Q: Which surface of the target does this binder cover? The target is a MarR family transcriptional regulator from Hyphomicrobiales incertae sedis, and the binder is a 63-residue minibinder.

Target sequence: MKTMEHKPNCLQLGFLLADTARILRRIIDKRAKTIGMSRAQWAVLSRISRNEGLRQVDLAGEMEMEPISVARIIDKLQAAGLVERRPDPSDRRAYRLHLLPAAAPVLEQVRAIGASVLDPALAHLKPEQLEALIATIGDLRANLLNIETENVGSSETNSAA

Starting binder: MKEELKKRVKERVKTSDVAAYLNFAAMAREEGDEELAEQYEKLAEEEFKDIVEFVEEELEEEE

A: A mostly helical surface, running from a hydrophobic patch at target L11 and F15, past basic R22 and R39, to I73 and K76. The binder's third helix lies along it, the second helps cover the hydrophobic patch, and the first meets an acidic target loop at E64 and E66. Every structure and binding outcome here is computed, not measured.

Q: Should the K10L, D17T variant be considered a downgrade from the start?

A: No, it is predicted to be a lateral move. Neither position, in helices 1 and 2 respectively, has a steady target contact before or after. The starting design remains the parent sequence, the best so far and the base for further substitutions.

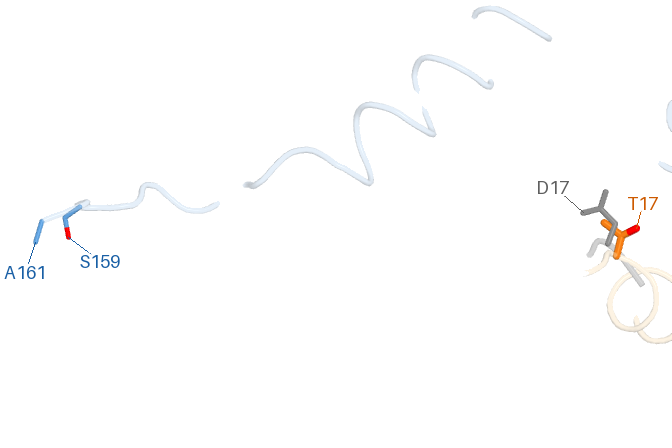
Binder D17T with target S159 and A161, showing the old side chain in gray, the new in orange and target residues in blue. Each close-up shows one of several predicted models, with close polar atoms joined by dashes; some don't hold up in repeat predictions, and the text doesn't count them.

Q: Is T15R a gain or a loss for binding?

A: A predicted gain. In helix 1, threonine's hydrogen bond to target E64 gives way to a glancing contact, while binder E58 gains a hydrogen bond to target S69. A positive charge may suit the acidic loop. T15R joins the parent sequence.

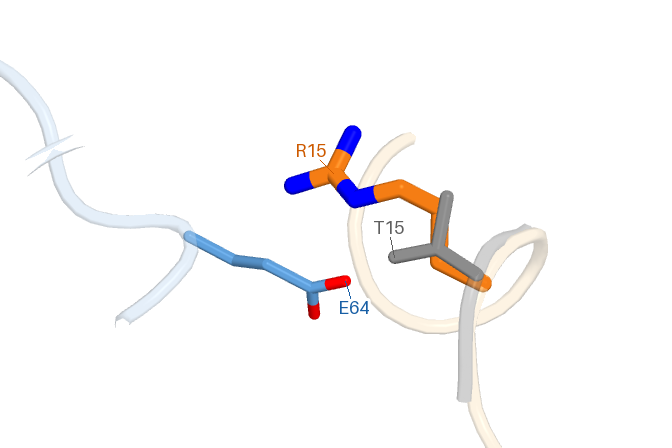
Binder T15R with target E64.

Q: With E46K and E61Q, is the binder stronger or weaker?

A: Weaker, by prediction. In helix 3, position 46 trades salt bridges with target R22 and R26 for a like charge beside R22. Position 61 still rests against target I73, but its salt bridge to K76 becomes a hydrogen bond. Either change could fit this basic surface less well.

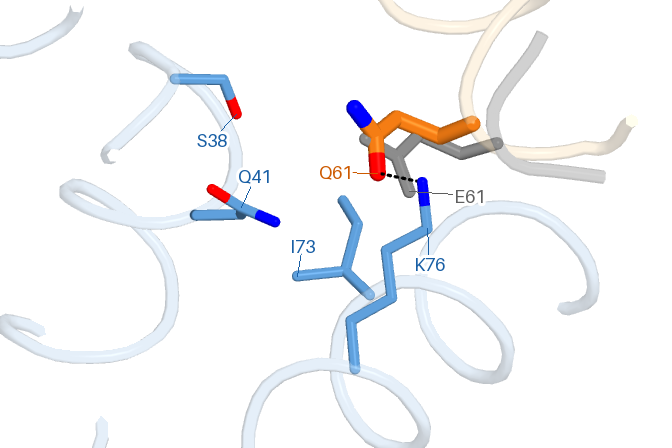
Binder E61Q with target S38, Q41, I73 and K76.

Q: If we swap in F54M and E61F, does the binder hold on any differently?

A: Yes, it is modelled to hold on better. Binder M54 keeps target R39 but gives up A40 and M65. Binder F61 loses the salt bridge yet lies against target A40, Q41, I73 and K76, plausibly burying more nonpolar surface. Although binder E58 loses its hydrogen bonds, both substitutions enter the parent sequence.

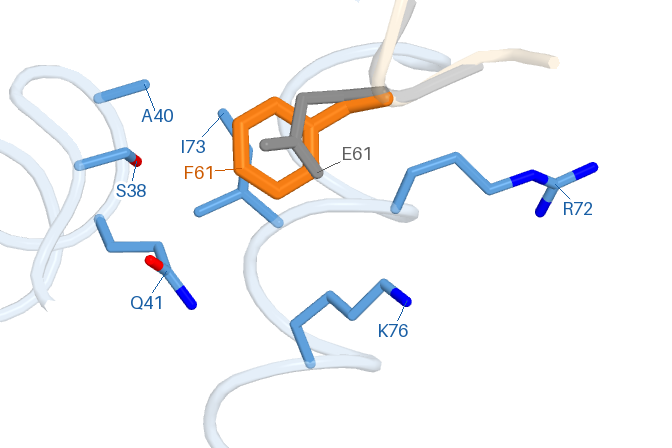
Binder E61F with target S38, A40, Q41, R72, I73 and K76.

Q: Do Y21M, F24D and E57S leave binding better or worse than the parent sequence?

A: Far worse in the prediction, with no reliable placement of the binder. In the parent sequence, helix 2's Y21 and F24 cover target A18 and L11, while E57 only grazes target S38 to A40. A charge facing L11 is a plausible culprit, though it is not isolated.

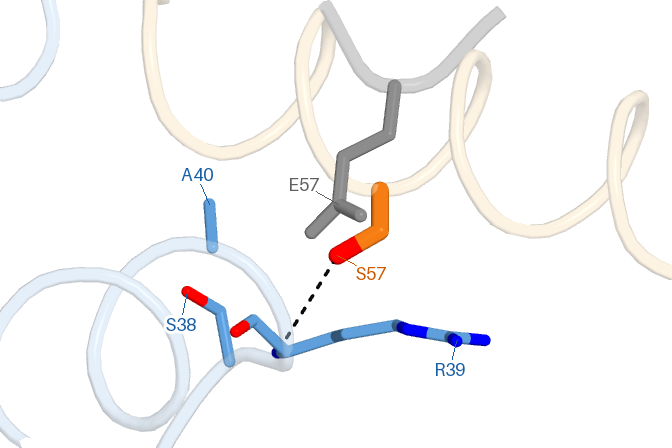
Binder E57S with target S38, R39 and A40.

Q: What would you expect R8H, Y40H and M54L to do to binding strength?

A: I expect them to weaken it greatly. The bound arrangement becomes uncertain. Beforehand, binder R8 hydrogen-bonds to target S69, M54 meets target R39, and Y40 both covers target L11 and F15 and hydrogen-bonds to their backbone. The shorter histidines may not reach those partners.

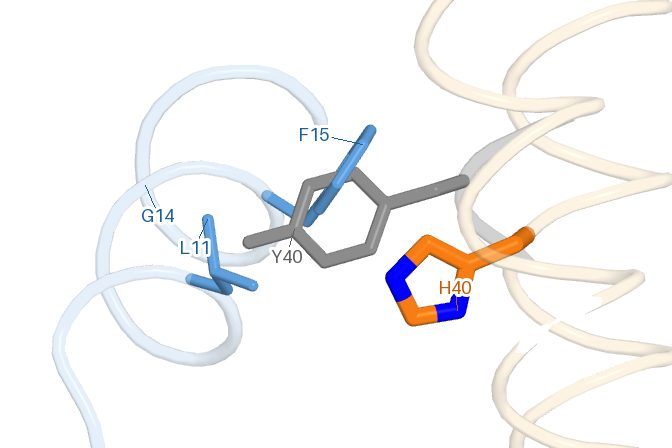
Binder Y40H with target L11, G14 and F15.

Q: Is the M27G, Q39V variant a downgrade?

A: Yes, a large predicted downgrade, without a dependable bound structure. Binder M27 and Q39 normally sit against target L11 and F15. Glycine removes a side chain, and both replacements favor helices less, so packing or folding could suffer.

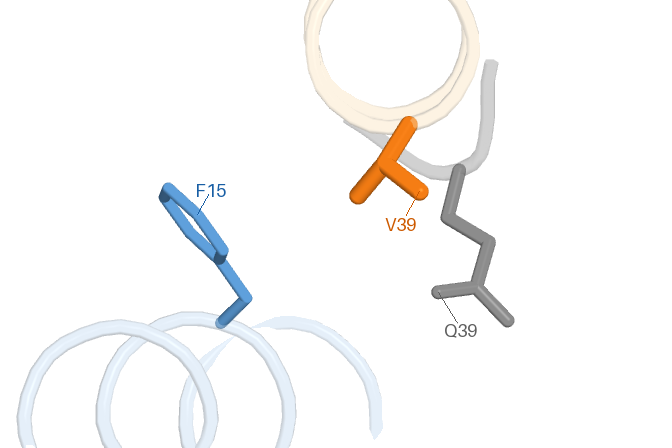
Binder Q39V with target F15.

Q: Do E58K and F61L amount to a gain or a loss?

A: A large computed loss, leaving the binder's position unresolved. In the parent sequence, E58 lies against target M65 and S69, and F61 covers the patch around target I73. The charge reversal and the missing ring cannot be judged separately.

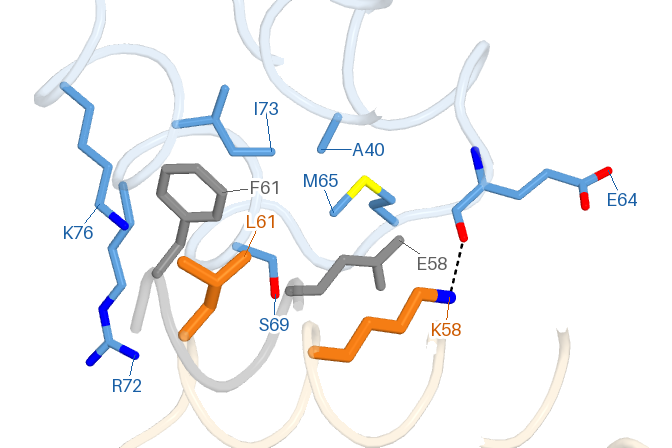
Binder F61L and E58K with target A40, E64, M65, S69, R72, I73 and K76.

Q: Does F61E alone make a stronger or weaker binder?

A: A weaker one, as modelled. Glutamate recovers the salt bridge to target K76 and hydrogen-bonds to S38, and binder E57 pairs with target K33, but the ring's packing disappears. This reversal suggests that covering the patch is worth more than pairing charges there.

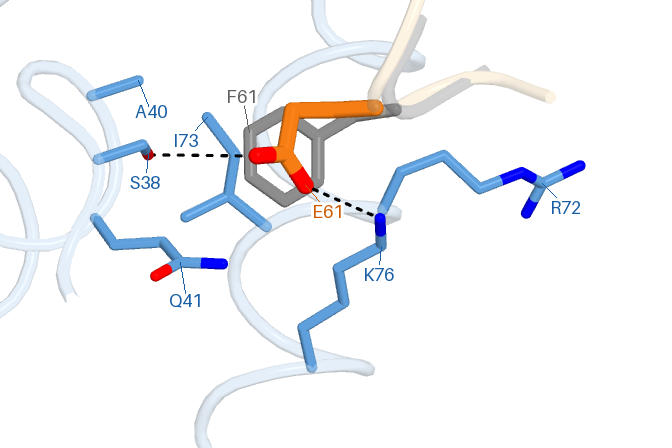
Binder F61E with target S38, A40, Q41, R72, I73 and K76.

Q: With E46D swapped in, does the hold change?

A: Not really; the predicted hold is about the same. The shorter acid still touches target R22 but loses the salt bridge, and binder M27 slips off target L11. That salt bridge appears dispensable. The parent sequence stays as it is.

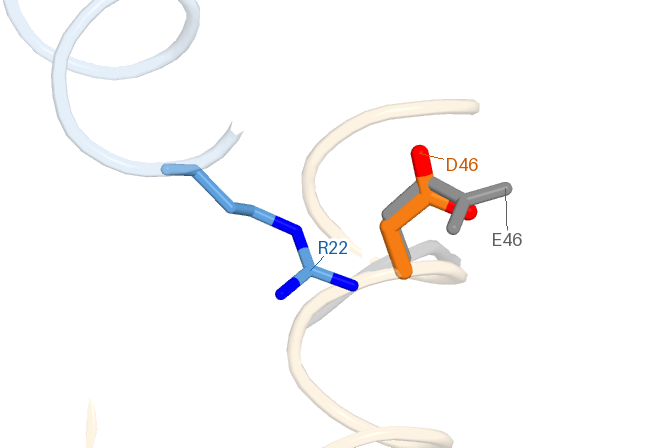
Binder E46D with target R22.

Q: Tell me whether F24Y, A28D and E58D leave binding better or worse.

A: Much worse, by prediction, and no trustworthy complex emerges. Binder F24 contacts target L11 and A28 skims it, so added polarity may be unwelcome there. Shortening binder E58 could also cost its contact with target M65 and S69.

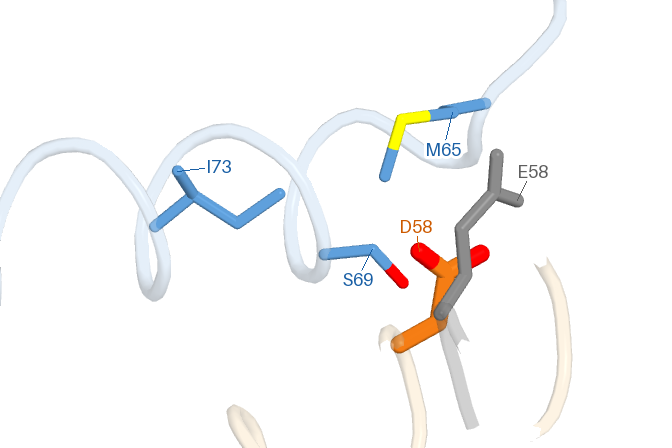
Binder E58D with target M65, S69 and I73.

Q: What should M54Q do to binding, if anything?

A: Probably nothing, according to the prediction. Glutamine leans on target R39 as methionine does, suggesting that a flexible polar side chain also serves. The parent sequence keeps M54.

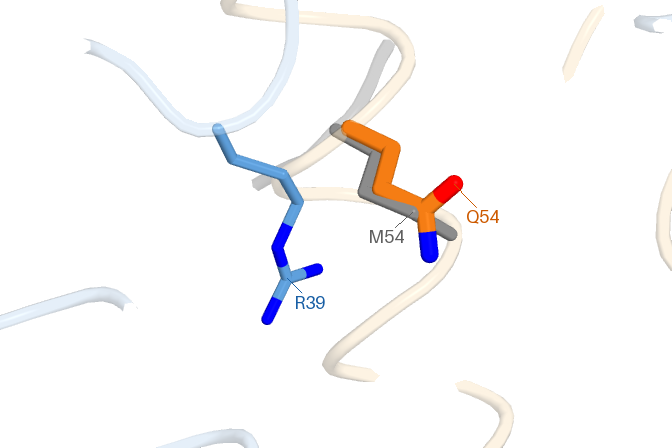
Binder M54Q with target R39.

Q: Should F24Y, E53Q and F61A count as a downgrade?

A: Yes, a steep predicted one. Binder Y24 still covers target L11 and Q53 newly brushes target K33, but A61 scarcely reaches target R72 and K76. A salt bridge that the parent sequence forms between R15 and target E64 also goes. Losing the ring at 61 is the likeliest cause, given F61E.

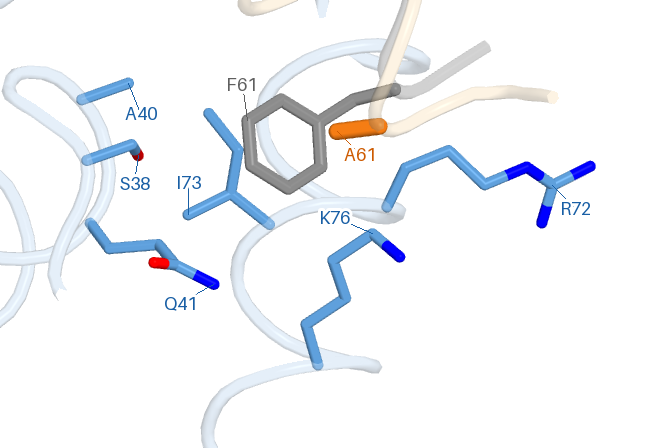
Binder F61A with target S38, A40, Q41, R72, I73 and K76.

Q: Is the R8E, F24Y, E46T variant a gain or a loss?

A: A heavy predicted loss, with no settled binding arrangement. It puts an acid where binder R8 meets target E66, adds a hydroxyl near target L11, and removes the acid facing target R22. Repulsion from E66 could contribute.

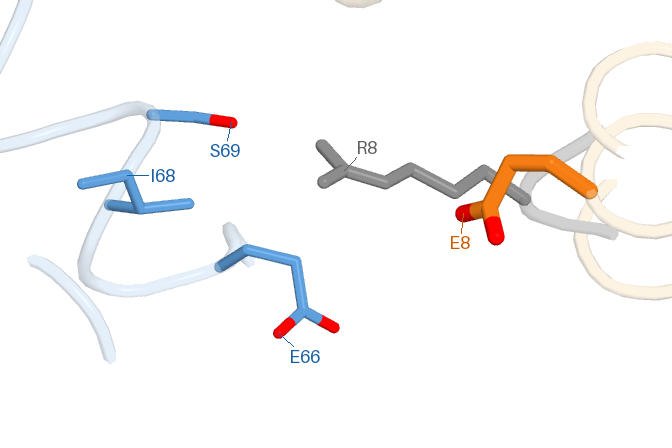
Binder R8E with target E66, I68 and S69.

Q: Would you call the binder stronger or weaker with E46D, E47T and F48Y?

A: Stronger, as computed. In mid-helix 3, D46 forms a salt bridge with target R22 despite sitting near target D19, T47 newly grazes R22, and position 48 still has no steady contact. Binder D50 gains a salt bridge to target R22 and loses that to R39. Since E46D alone is neutral, the benefit may come from joint rearrangement around R22. All three enter the parent sequence.

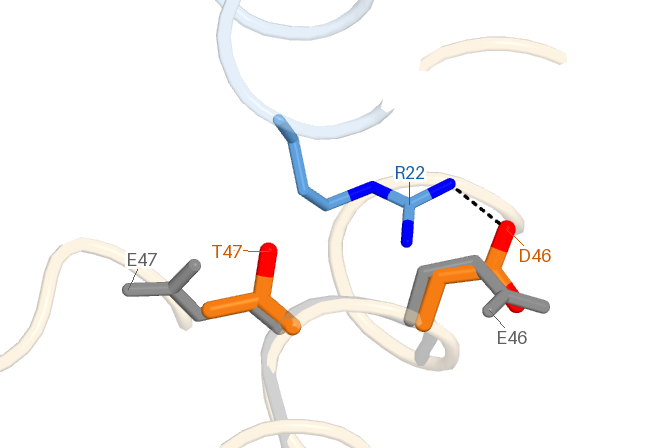
Binder E46D and E47T with target R22.

Q: Do R8M, F24L and E62Q change how the binder holds on?

A: Yes, its modelled hold loosens. Binder positions 8 and 62 both lose hydrogen bonds to target S69, with Q62 bonding to target R72 instead. Binder M8 and L24 only skim target E66 and L11. Any of these losses could matter.

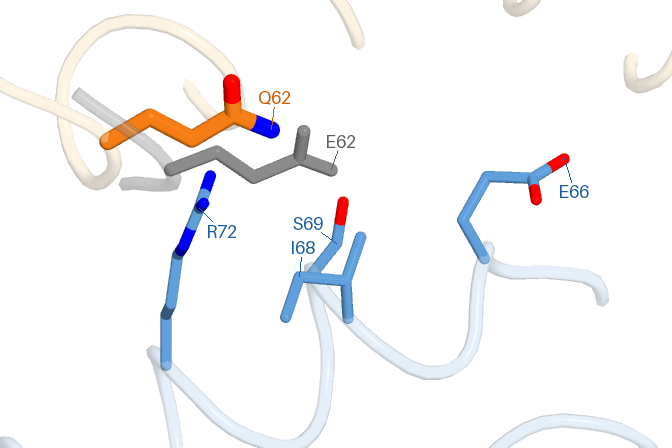
Binder E62Q with target E66, I68, S69 and R72.

Q: Is binding better or worse with R8H and Y21S?

A: It is predicted to be far worse. Binder position 8 lets go of target E66 and S69, and position 21 of target A18, perhaps because both side chains are shorter. Binder E57 also loses its hydrogen bond to the backbone of target A40, and E62 its contact with target I68.

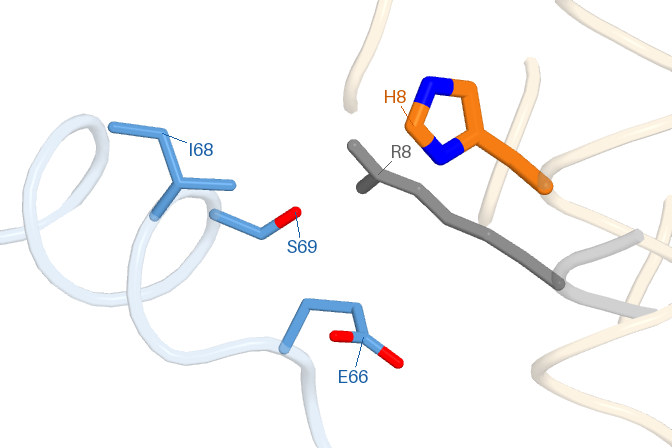
Binder R8H with target E66, I68 and S69.

Q: What do you expect F61Y to do to binding strength?

A: I expect little change. Tyrosine keeps target Q41, I73 and K76, adds A40 and R72, and hydrogen-bonds to S38, as binder E57 now does too. The extra contacts bring no clear benefit, suggesting that the ring is what counts. The parent sequence keeps F61.

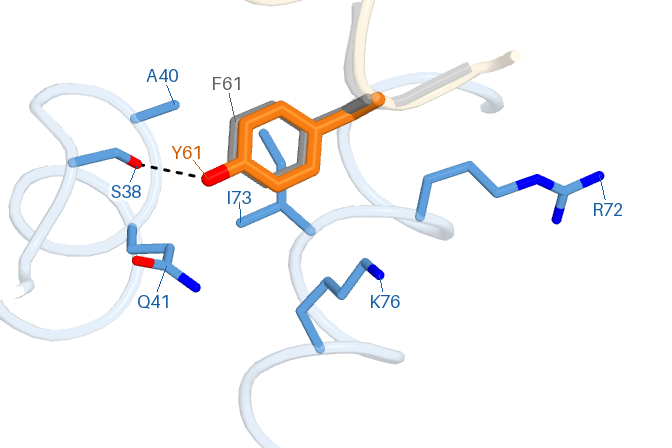
Binder F61Y with target S38, A40, Q41, R72, I73 and K76.

Q: Is the R15L, E31R variant a downgrade?

A: Yes, a major one in the prediction. Binder L15 touches target E64 but cannot form the salt bridge, while position 31 in helix 2 goes from brushing target L11 to hydrogen-bonding with N9. Binder E62 gains a backbone hydrogen bond with target R72, and E57 loses its bond to target A40. The missing charge at 15 may be responsible, consistent with T15R.

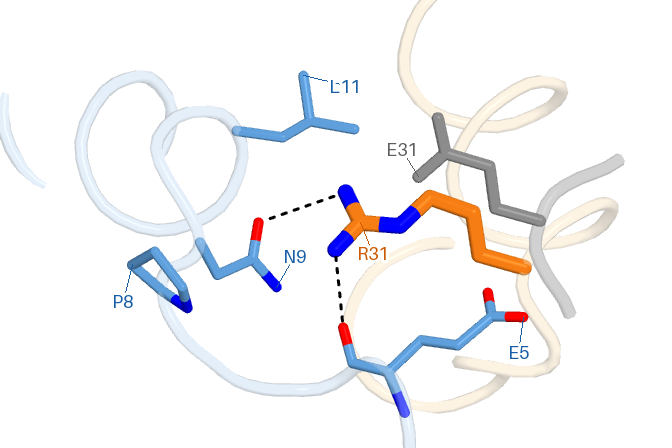
Binder E31R with target E5, P8, N9 and L11.

Q: Which design is best overall?

A: The one carrying T15R, E46D, E47T, F48Y, F54M and E61F. It is predicted to bind far better than the start, with a confidently modelled interface.

Final binder: MKEELKKRVKERVKRSDVAAYLNFAAMAREEGDEELAEQYEKLAEDTYKDIVEMVEEELEFEE

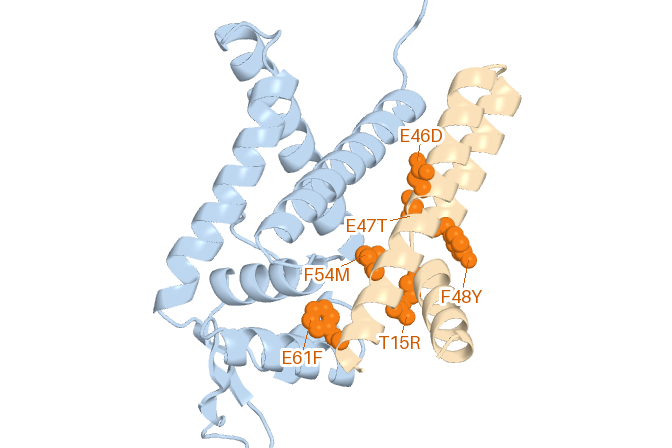
The final complex, with the target pale blue, the binder pale orange and side chains that differ from the start as orange spheres.

Q: What does this target want from a binder?

A: The predictions most directly favor an aromatic ring at binder position 61, phenylalanine or tyrosine, against target Q41, I73 and K76, and arginine at 15 facing target E64. They also appear to favor acids at 46 and 50 beside target R22, while position 54 accepts methionine or glutamine.

Evidence from combined substitutions is less certain, but favors keeping binder R8 by target E66 and S69, and binder Y21, F24, M27 and Y40 over target L11, F15 and A18. It argues against small or charged replacements on that hydrophobic patch, like charges opposite target R22 or E66, and trading the ring at 61 for a salt bridge.